# Nanobody mutations at the surface of ATP synthase Factor B

The target is Factor B, or subunit s of the mitochondrial ATP synthase F0 complex, from Polyphaga. Its site centres on a helical stretch near the N terminus, rich in aromatic and aliphatic side chains and bordered by more polar helix and loop residues.

Target sequence: MLLTRLSHLQRPLIPHTRTLFHWLNIVFNRVDDERRKQVGPDRSCAEWLLRNGAHVKWEHCNEFLTDYNKLPSDRIRLHIVEVNASEASIMHYGFDHFVGCEHIRKIIFHKCYYLENEALKGLSVLKNSLLYLQITECLNITEPGLSHLNALNNLKELILADLPYVKEREKIVDKLQHGLPHCTIQFH

Starting nanobody (VHH, 126 residues): QVQLVESGGGLVQPGGSLRLSCAASGFSSSTYRKLRLGWFRQAPGQGLEAVAAIMVNSGYTYYADSVKGRFTISRDNSKNTLYLQMNSLRAEDTAVYYCAADNRIGSPDDEDSAYWGQGTLVTVSS

Computed backbone of the complex, before any changes:
């Protein structure tokens, strides 16, 4: 890694805190292969989501788990069914955590400012279970990112809103509707 | 006022050990438990290098390949203190070591949400 572009970071006025944020976010988004092998894909994914500010709902539970410290024993095998990633610091680097999570039905991405088009390509690993997807106020998403969603064969509902860099809304909705003829698509 | 203060630097021979500390103050208990803490270093004439990082709440850690097996990051949440145990030190570990904290979730554009210490010098020399 080339670090020569980082200027001196000093308190209290450090103009390069974005570089620190980016590096730390990458670090905390990466898959830990040994942990994943120990606890399985669902638990590893839940740990990733919670440490980055997302919330998970377990199969057979009515409430979202919002507090990392309330994760059950890692010997208990639970399945994630819903993800609320509103305001989470998740990045595409972390989306390999979804591999092996076979029960996720619903994902909300709201104000996920670190999500870029490549993250939406990574959702294809959930194509067999994902029924509901919301992408709202995710400021780095454009039409090429949204077109990856055609891979989500079982998607029944897609909610899009407040995506300022999607310029041709009707065109992308038409394209998605052709690939997902049974999906209700709303772009607010 | 939020502060991070490093200590524990000094001169040590190759193969020796040092333990760096970073005292965090000015955070509420709930904020401190949400922090992402890291150690960074800058050798003379070089750029800043990430060494190790830890999520305070979960204990999840990262290590640079150059330090794996030799350095251990840890924290004492009762004292709001981050540690870096450095064993089997080499000349190339000579650097100013900085503690940094990141309480930001969700925005890459907020340049004021990270906190840095003043640094502590580690010299590994015969």
């Amino acid at each position: 890694m080339l670090l020569t572009r980082l200027s001196h970071l000093q308190r209290p006025l450090i103009p390069h805190t974005r570089t620190l944020f980016h590096w730390l976010n990458i670090v905390f988004n990466r898959v830990d292969d040994e942990r994943r092998k120990q606890v399985g894909p669902d638990r590893s994914c839940a740990e990733w989501l919670l440490r980055n500010g997302a919330h998970v709902k377990w199969e057979h539970c009515n409430e979202f788990l919002t507090d990392y410290n309330k994760l059950p024993s890692d010997r208990i095998r639970l399945h994630i069914v819903e993800v609320n990633a509103s305001e989470a610091s998740i990045m595409h680097y972390g989306f390999d955590h979804f591999v092996g999570c076979e029960h996720i039905r619903k994902i909300i991405f709201h104000k996920c400012y670190y999500l870029e088009n490549e993250a939406l390509k990574g959702l294809s690993v959930l194509k067999n279970s994902l029924l509901y997807l919301q992408i709202t106020e995710c400021l780095n998403i454009t039409e090429p990112g949204l077109s990856h969603l055609n891979a989500l064969n079982n998607l029944k509902e897609l909610i899009l809103a407040d995506l300022p860099y999607v310029k041709e809304r009707e065109k992308i909705v038409d394209k998605l509707q052709h690939g997902l003829p049974h999906c209700t698509i709303q772009f607010h | 006022q939020v502060q991070l203060v490093e200590s524990g630097g000094g001169l040590v021979q190759p193969g020796g050990s040092l333990r760096l500390s970073c005292a965090a103050s000015g955070f509420s208990s709930s904020t401190y438990r949400k922090l992402r803490l890291g150690w960074f270093r800058q050798a003379p004439g070089q750029g800043l290098e990430a060494v190790a990082a830890i999520m305070v709440n979960s204990g999840y850690t990262y290590y640079a390949d150059s330090v794996k097996g030799r350095f251990t990051i840890s924290r004492d949440n009762s004292k709001n203190t981050l540690y870096l145990q450095m064993n089997s030190l080499r000349a190339e570990d000579t650097a100013v070591y900085y503690c940094a904290a990141d309480n930001r979730i969700g925005s890459p554009d907020d340049e004021d949400s990270a906190y840095w210490g003043q640094g502590t010098l580690v010299t590994v020399s015969s």

Numbering is sequential along each chain and follows no antibody scheme. The structures and binding effects described here, however plausible, are predictions and have not been measured.

At the start, the binder's framework rests on target Leu20 and Trp23, CDR2 covers target Phe28 and Arg51, and CDR3 meets target Thr17, Phe21 and Tyr113. Each mutant is made from, and compared with, the best design so far, called the reference.

## 1. Glutamate 111 to threonine

Binder Glu111, in CDR3, only grazes target Thr17 and Arg18. The mutation is predicted to be roughly affinity-neutral. The binder shifts and Thr111 finds no steady partner, so little contact seems to be at stake. The starting design remains the reference.

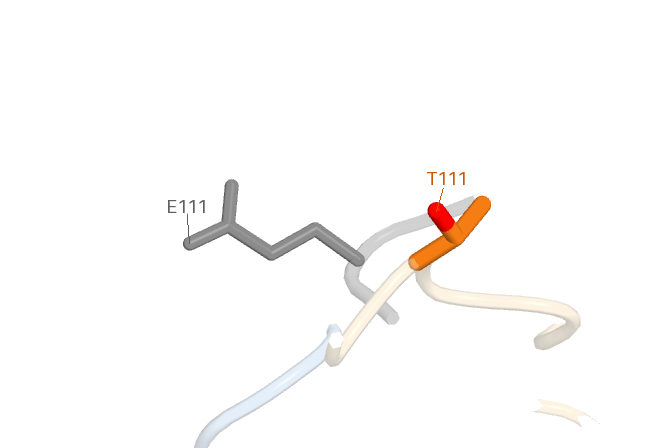
Glutamate 111 to threonine, with the old binder laid onto the new pose, the old side chain gray and the new one orange; target residues, blue in close-ups, are too distant to appear here. Only one of the repeated predictions is pictured each time, with dashes for its possible hydrogen bonds; the text goes by what most predictions agree on, which may be fewer bonds.

## 2. Tyrosine 60 to serine

In CDR2, binder Tyr60 lies against target Phe28 and Arg51. This mutant probably binds better, according to the prediction, and becomes the reference.

Ser60 keeps both contacts in a shifted pose. Binder Asn57 gains a hydrogen bond to the target's Leu50 backbone, while binder Arg36 and Tyr62 settle against target Asn25 and Leu24, respectively. The smaller side chain may let its neighbours seat more closely.

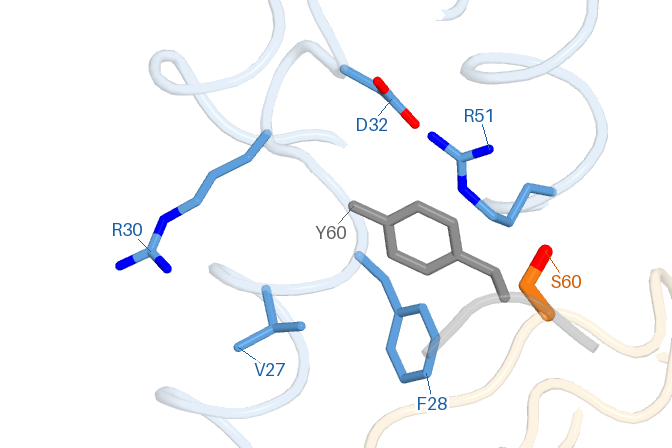
Tyrosine 60 to serine, beside target Val27, Phe28 and Arg51.

## 3. Arginine 36 to serine

Binder Arg36, in CDR1, hydrogen-bonds to target Asn25 and Tyr114 and leans on the former. The mutant is modelled as about as good a binder as the reference, and is not adopted.

Ser36 just brushes target Phe21 and Phe28. Binder Arg104 exchanges its bond to the target's Asn52 backbone for bonds to target Asn52 and Ser89, which may offset the loss.

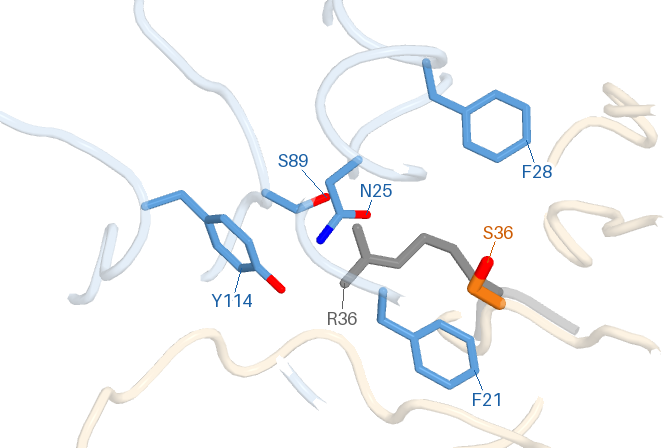
Arginine 36 to serine, among target Phe21, Asn25, Phe28 and Tyr114.

## 4. Glycine 106 to tyrosine and aspartate 112 to glutamate

In CDR3, binder Gly106 and Asp112 lightly touch target Tyr113 and Arg18, respectively. The double mutant is expected to bind less avidly than the reference, which stays.

Tyr106 reaches target His22, Tyr113 and Tyr114, and Glu112 grazes target Arg11. However, the pose moves, and binder Arg104 loses contact with target Ser89 and the Asn52 backbone. That may outweigh the added packing, though neither mutation can be blamed alone.

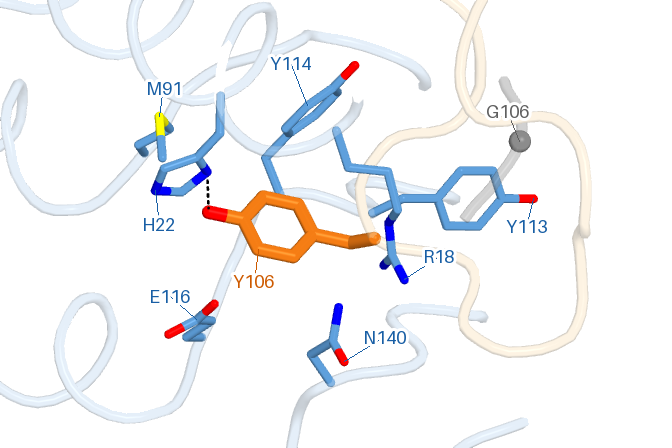
Glycine 106 to tyrosine near target His22, Tyr113 and Tyr114, with the old binder laid onto the new pose.

## 5. Glutamate 111 to serine

Binder Glu111 makes only marginal contact with target Arg18. The serine mutant is predicted to lose affinity and is set aside. Ser111 has no stable contact, and binder Arg104 loses its bond to the target's Asn52 backbone. A negative charge near arginine may help orient CDR3 even without a close pairing.

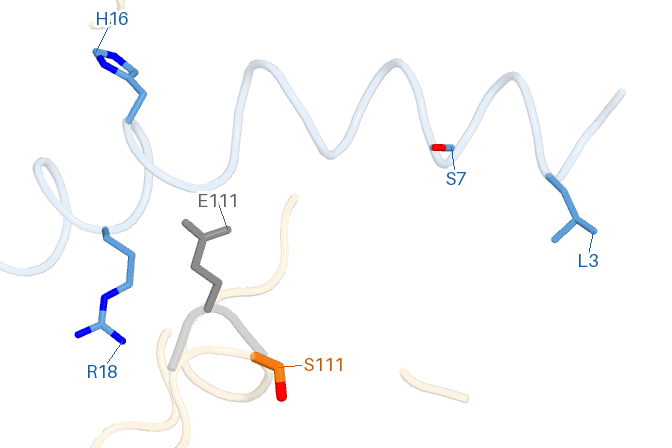
Glutamate 111 to serine, with target His16 and Arg18.

## 6. Isoleucine 105 to proline and aspartate 112 to tyrosine

In CDR3, binder Ile105 skims target Glu87 and Tyr113, and binder Asp112 skims target Arg18. With the reference as the baseline, the pair lowers computed affinity and is not kept.

In a shifted pose, Tyr112 lies on target Arg18 and Pro105 brushes target Tyr114. Binder Arg104 again lets go of target Ser89 and the Asn52 backbone. Proline's restricted backbone or the lost negative charge could be responsible.

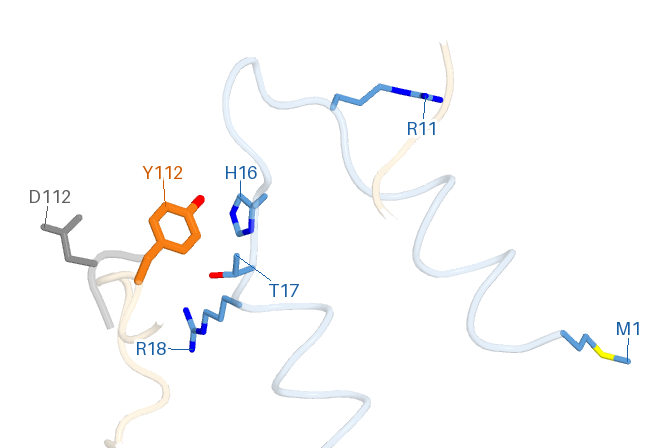
Aspartate 112 to tyrosine, near target Arg11, Thr17 and Arg18.

## 7. Glutamate 111 to threonine, with serine 60 present

The first mutation recurs in the current reference, where binder Glu111 grazes target Arg18. The prediction marks it as strongly affinity-reducing, so glutamate stays.

Thr111 rests against target Arg18, but the pose shifts and binder Arg104 loses its bond to the target's Asn52 backbone. These contacts hardly explain so large a drop. The contrast with mutant 1 suggests that the value of glutamate depends on how the rest of the binder sits.

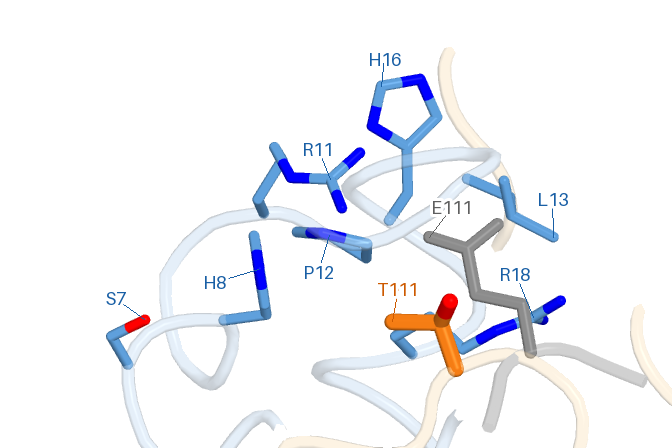
Glutamate 111 to threonine, with target Arg11, His16 and Arg18.

## 8. Methionine 55 to tryptophan

Binder Met55, in CDR2, sits against target Phe28 and Arg51. As modelled, the mutant probably binds worse, and the reference stands. Trp55 keeps both partners, but binder Trp116 leaves target Phe21 while CDR3 picks up contacts with target Arg18 and Asn140. The bulky indole may fit only at the expense of packing elsewhere.

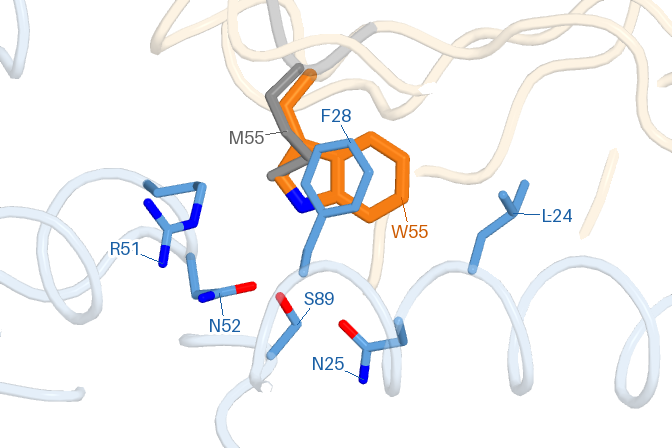
Methionine 55 to tryptophan, beside target Phe28, Arg51 and Asn52.

## 9. Aspartate 110 to glutamate

The backbone of binder Asp110, in CDR3, hydrogen-bonds to target Arg18. The mutant is a worse predicted binder than the reference and is dropped.

Glu110 has no lasting contact, and in the shifted pose binder Asn57 and Arg104 lose their bonds to the target backbone at Leu50 and Asn52. Since the charge is unchanged, the extra length may disturb the loop's shape.

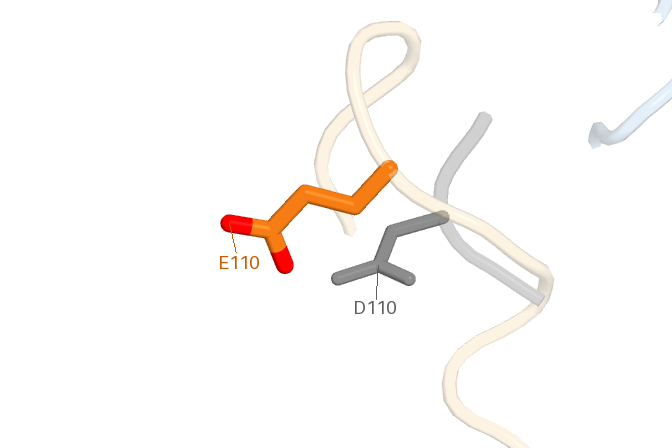
Aspartate 110 to glutamate, with the old binder laid onto the new pose and no target residue near enough to draw.

## 10. Serine 60 to tyrosine and tyrosine 62 to phenylalanine

In CDR2, binder Ser60 touches target Phe28 and Arg51, and binder Tyr62 covers target Trp23, Leu24 and Val27. This mutant is expected to bind less avidly, leaving the reference unchanged.

Tyr60 keeps the same partners, while Phe62 meets target Val27 and Arg30. The contacts gained in mutant 2 disappear, which points to bulk at position 60, although losing the hydroxyl at 62 may also contribute.

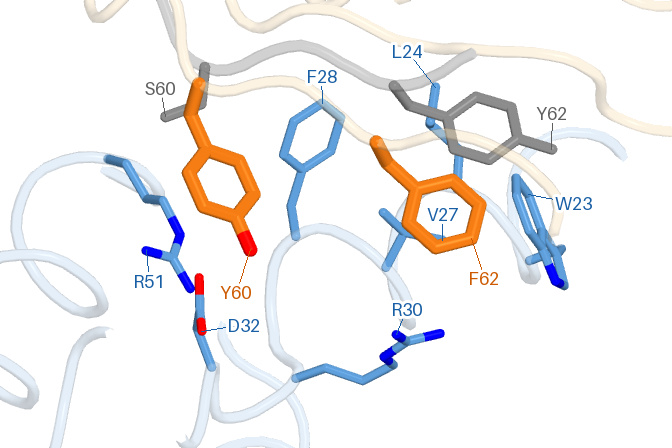
Serine 60 to tyrosine and tyrosine 62 to phenylalanine, with target Val27, Phe28, Arg30 and Arg51.

## 11. Serine 58 to isoleucine and tyrosine 62 to methionine

Binder Ser58, also in CDR2, contacts target Arg51 and Tyr68, while binder Tyr62 spans target Trp23, Leu24 and Val27. The mutant is predicted to lose much of its affinity and is discarded. It cannot be placed reliably on the target, so contacts offer no explanation. Crowding at 58 and loss of the ring at 62 are both possible causes.

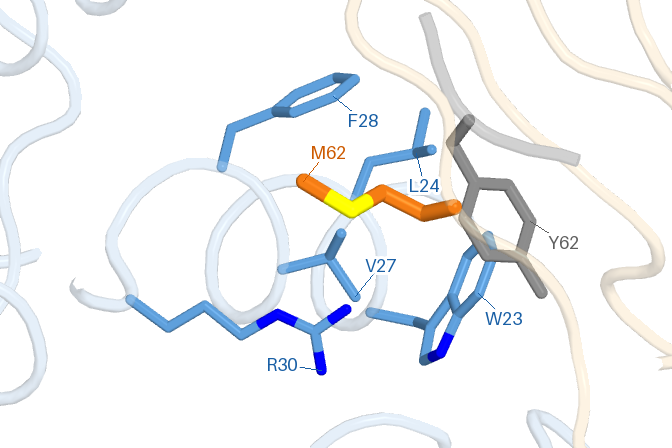
Tyrosine 62 to methionine, with target Trp23, Leu24 and Val27.

## 12. Methionine 55 to leucine

Binder Met55 still rests on target Phe28 and Arg51. Relative to the reference, leucine greatly raises computed affinity, and this mutant becomes the new reference.

Leu55 touches the same residues in a shifted pose. Binder Arg104 trades its bond to the target's Asn52 backbone for bonds to target Ser89 and the Arg51 backbone, and binder Arg36 reaches target Leu24. Compact, branched leucine may fit this space better than flexible methionine or bulky tryptophan.

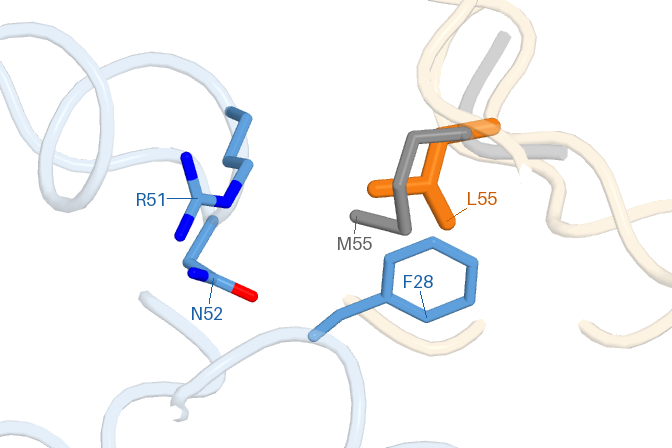
Methionine 55 to leucine, beside target Phe28, Arg51 and Asn52.

## 13. Serine 107 to leucine and alanine 114 to glutamate

In CDR3, binder Ser107 brushes target Tyr114, and binder Ala114 sits on target Phe21. The pair is predicted to be affinity-enhancing, and both mutations are carried forward.

The pose adjusts, with Leu107 against target Tyr113. Binder Glu114 keeps the Phe21 contact and adds a salt bridge to target Arg11 and a hydrogen bond to target Thr17. Both nonpolar packing and charge pairing plausibly help, but their shares cannot be separated.

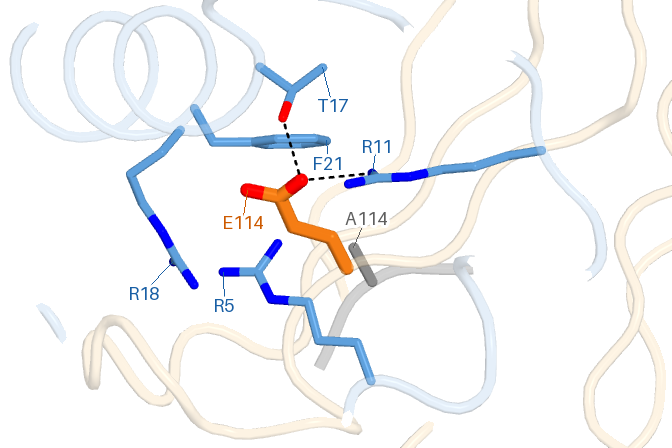
Alanine 114 to glutamate, with target Arg11, Thr17 and Phe21.

## 14. Asparagine 57 to isoleucine and glutamate 114 to threonine

Binder Asn57, in CDR2, hydrogen-bonds to the target backbone at Leu50 and Arg51, and binder Glu114 engages target Arg11, Thr17 and Phe21. By the prediction, this mutant probably binds far worse, so the reference stays.

Ile57 retains packing against target Arg51 and a bond from its own backbone to target Asn69, while Thr114 keeps only target Phe21. The lost hydrogen bonds and salt bridge likely explain the drop, though neither position is tested alone.

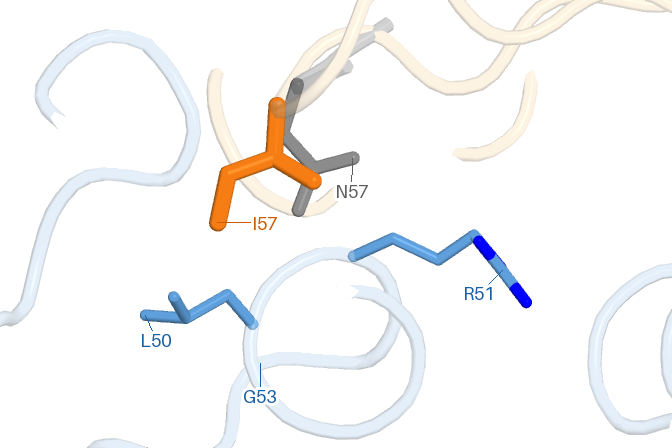
Asparagine 57 to isoleucine, beside target Leu50, Arg51 and Gly53.

## 15. Lysine 34 to arginine

Binder Lys34, in CDR1, forms a salt bridge with target Glu87. The mutant is modelled as a better binder than the reference and replaces it.

Arg34 instead hydrogen-bonds to the backbone of that glutamate, while binder Arg36 and Ile105 gain packing on target Leu24 and Tyr113, respectively. Arginine's longer reach may allow a closer fit nearby.

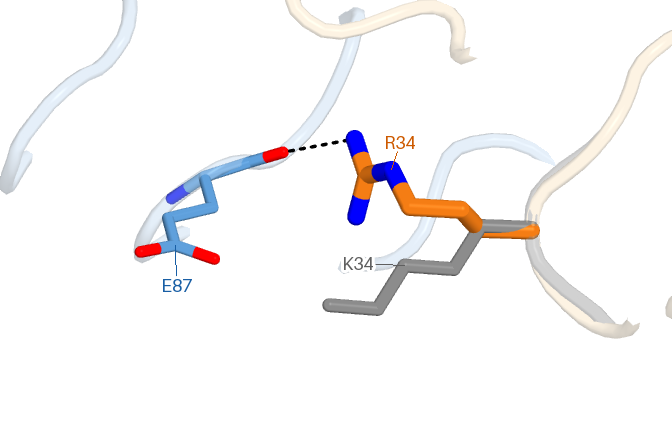
Lysine 34 to arginine, with target Glu87.

## 16. Arginine 104 to tyrosine

Binder Arg104, in CDR3, hydrogen-bonds to the target's Arg51 backbone. The mutant is expected to bind less avidly than the reference and is not kept. Tyr104 lies against target Ser89 without that bond, and binder Ile105 leaves target Tyr113. A new salt bridge from binder Glu111 to target Arg18 apparently does not compensate.

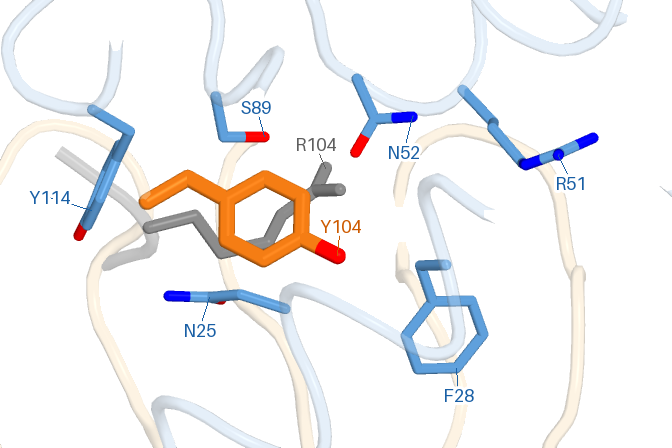
Arginine 104 to tyrosine, among target Arg51, Asn52 and Ser89.

## The best design

The best design is mutant 15, predicted to bind far better than the start, with a confidently modelled interface. It carries lysine 34 to arginine, methionine 55 to leucine, tyrosine 60 to serine, serine 107 to leucine and alanine 114 to glutamate.

Final sequence: QVQLVESGGGLVQPGGSLRLSCAASGFSSSTYRRLRLGWFRQAPGQGLEAVAAILVNSGSTYYADSVKGRFTISRDNSKNTLYLQMNSLRAEDTAVYYCAADNRIGLPDDEDSEYWGQGTLVTVSS

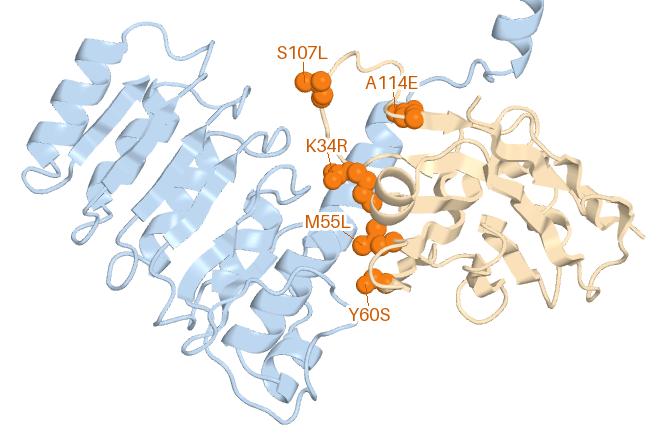
The final complex, with the target pale blue, the binder pale orange and side chains that differ from the start as orange spheres.

## What this target wants from a binder

The predictions favor nonpolar cover for target Leu20, Phe21, Leu24 and Phe28, supplied by binder framework residues Phe40, Leu48 and Trp116 together with CDR2. Around target Phe28, the favored binder has a medium, branched side chain at 55, a small one at 60 and tyrosine retained at 62.

At the polar rim, they favor hydrogen-bond donors that reach the target backbone: binder Arg34, Asn57 and Arg104. Binder Leu107 on target Tyr113 and binder Glu114 by target Arg11 are favored as a pair. Binder Arg36, despite its contacts, appears replaceable by serine in the one setting tested.

The predictions argue against large aromatic residues at binder positions 55, 60 and 104, and against disturbing binder Asp110 or, once Ser60 is present, Glu111. Added CDR3 packing tends not to pay when it costs the binder a hydrogen bond to the target backbone at Arg51 or Asn52.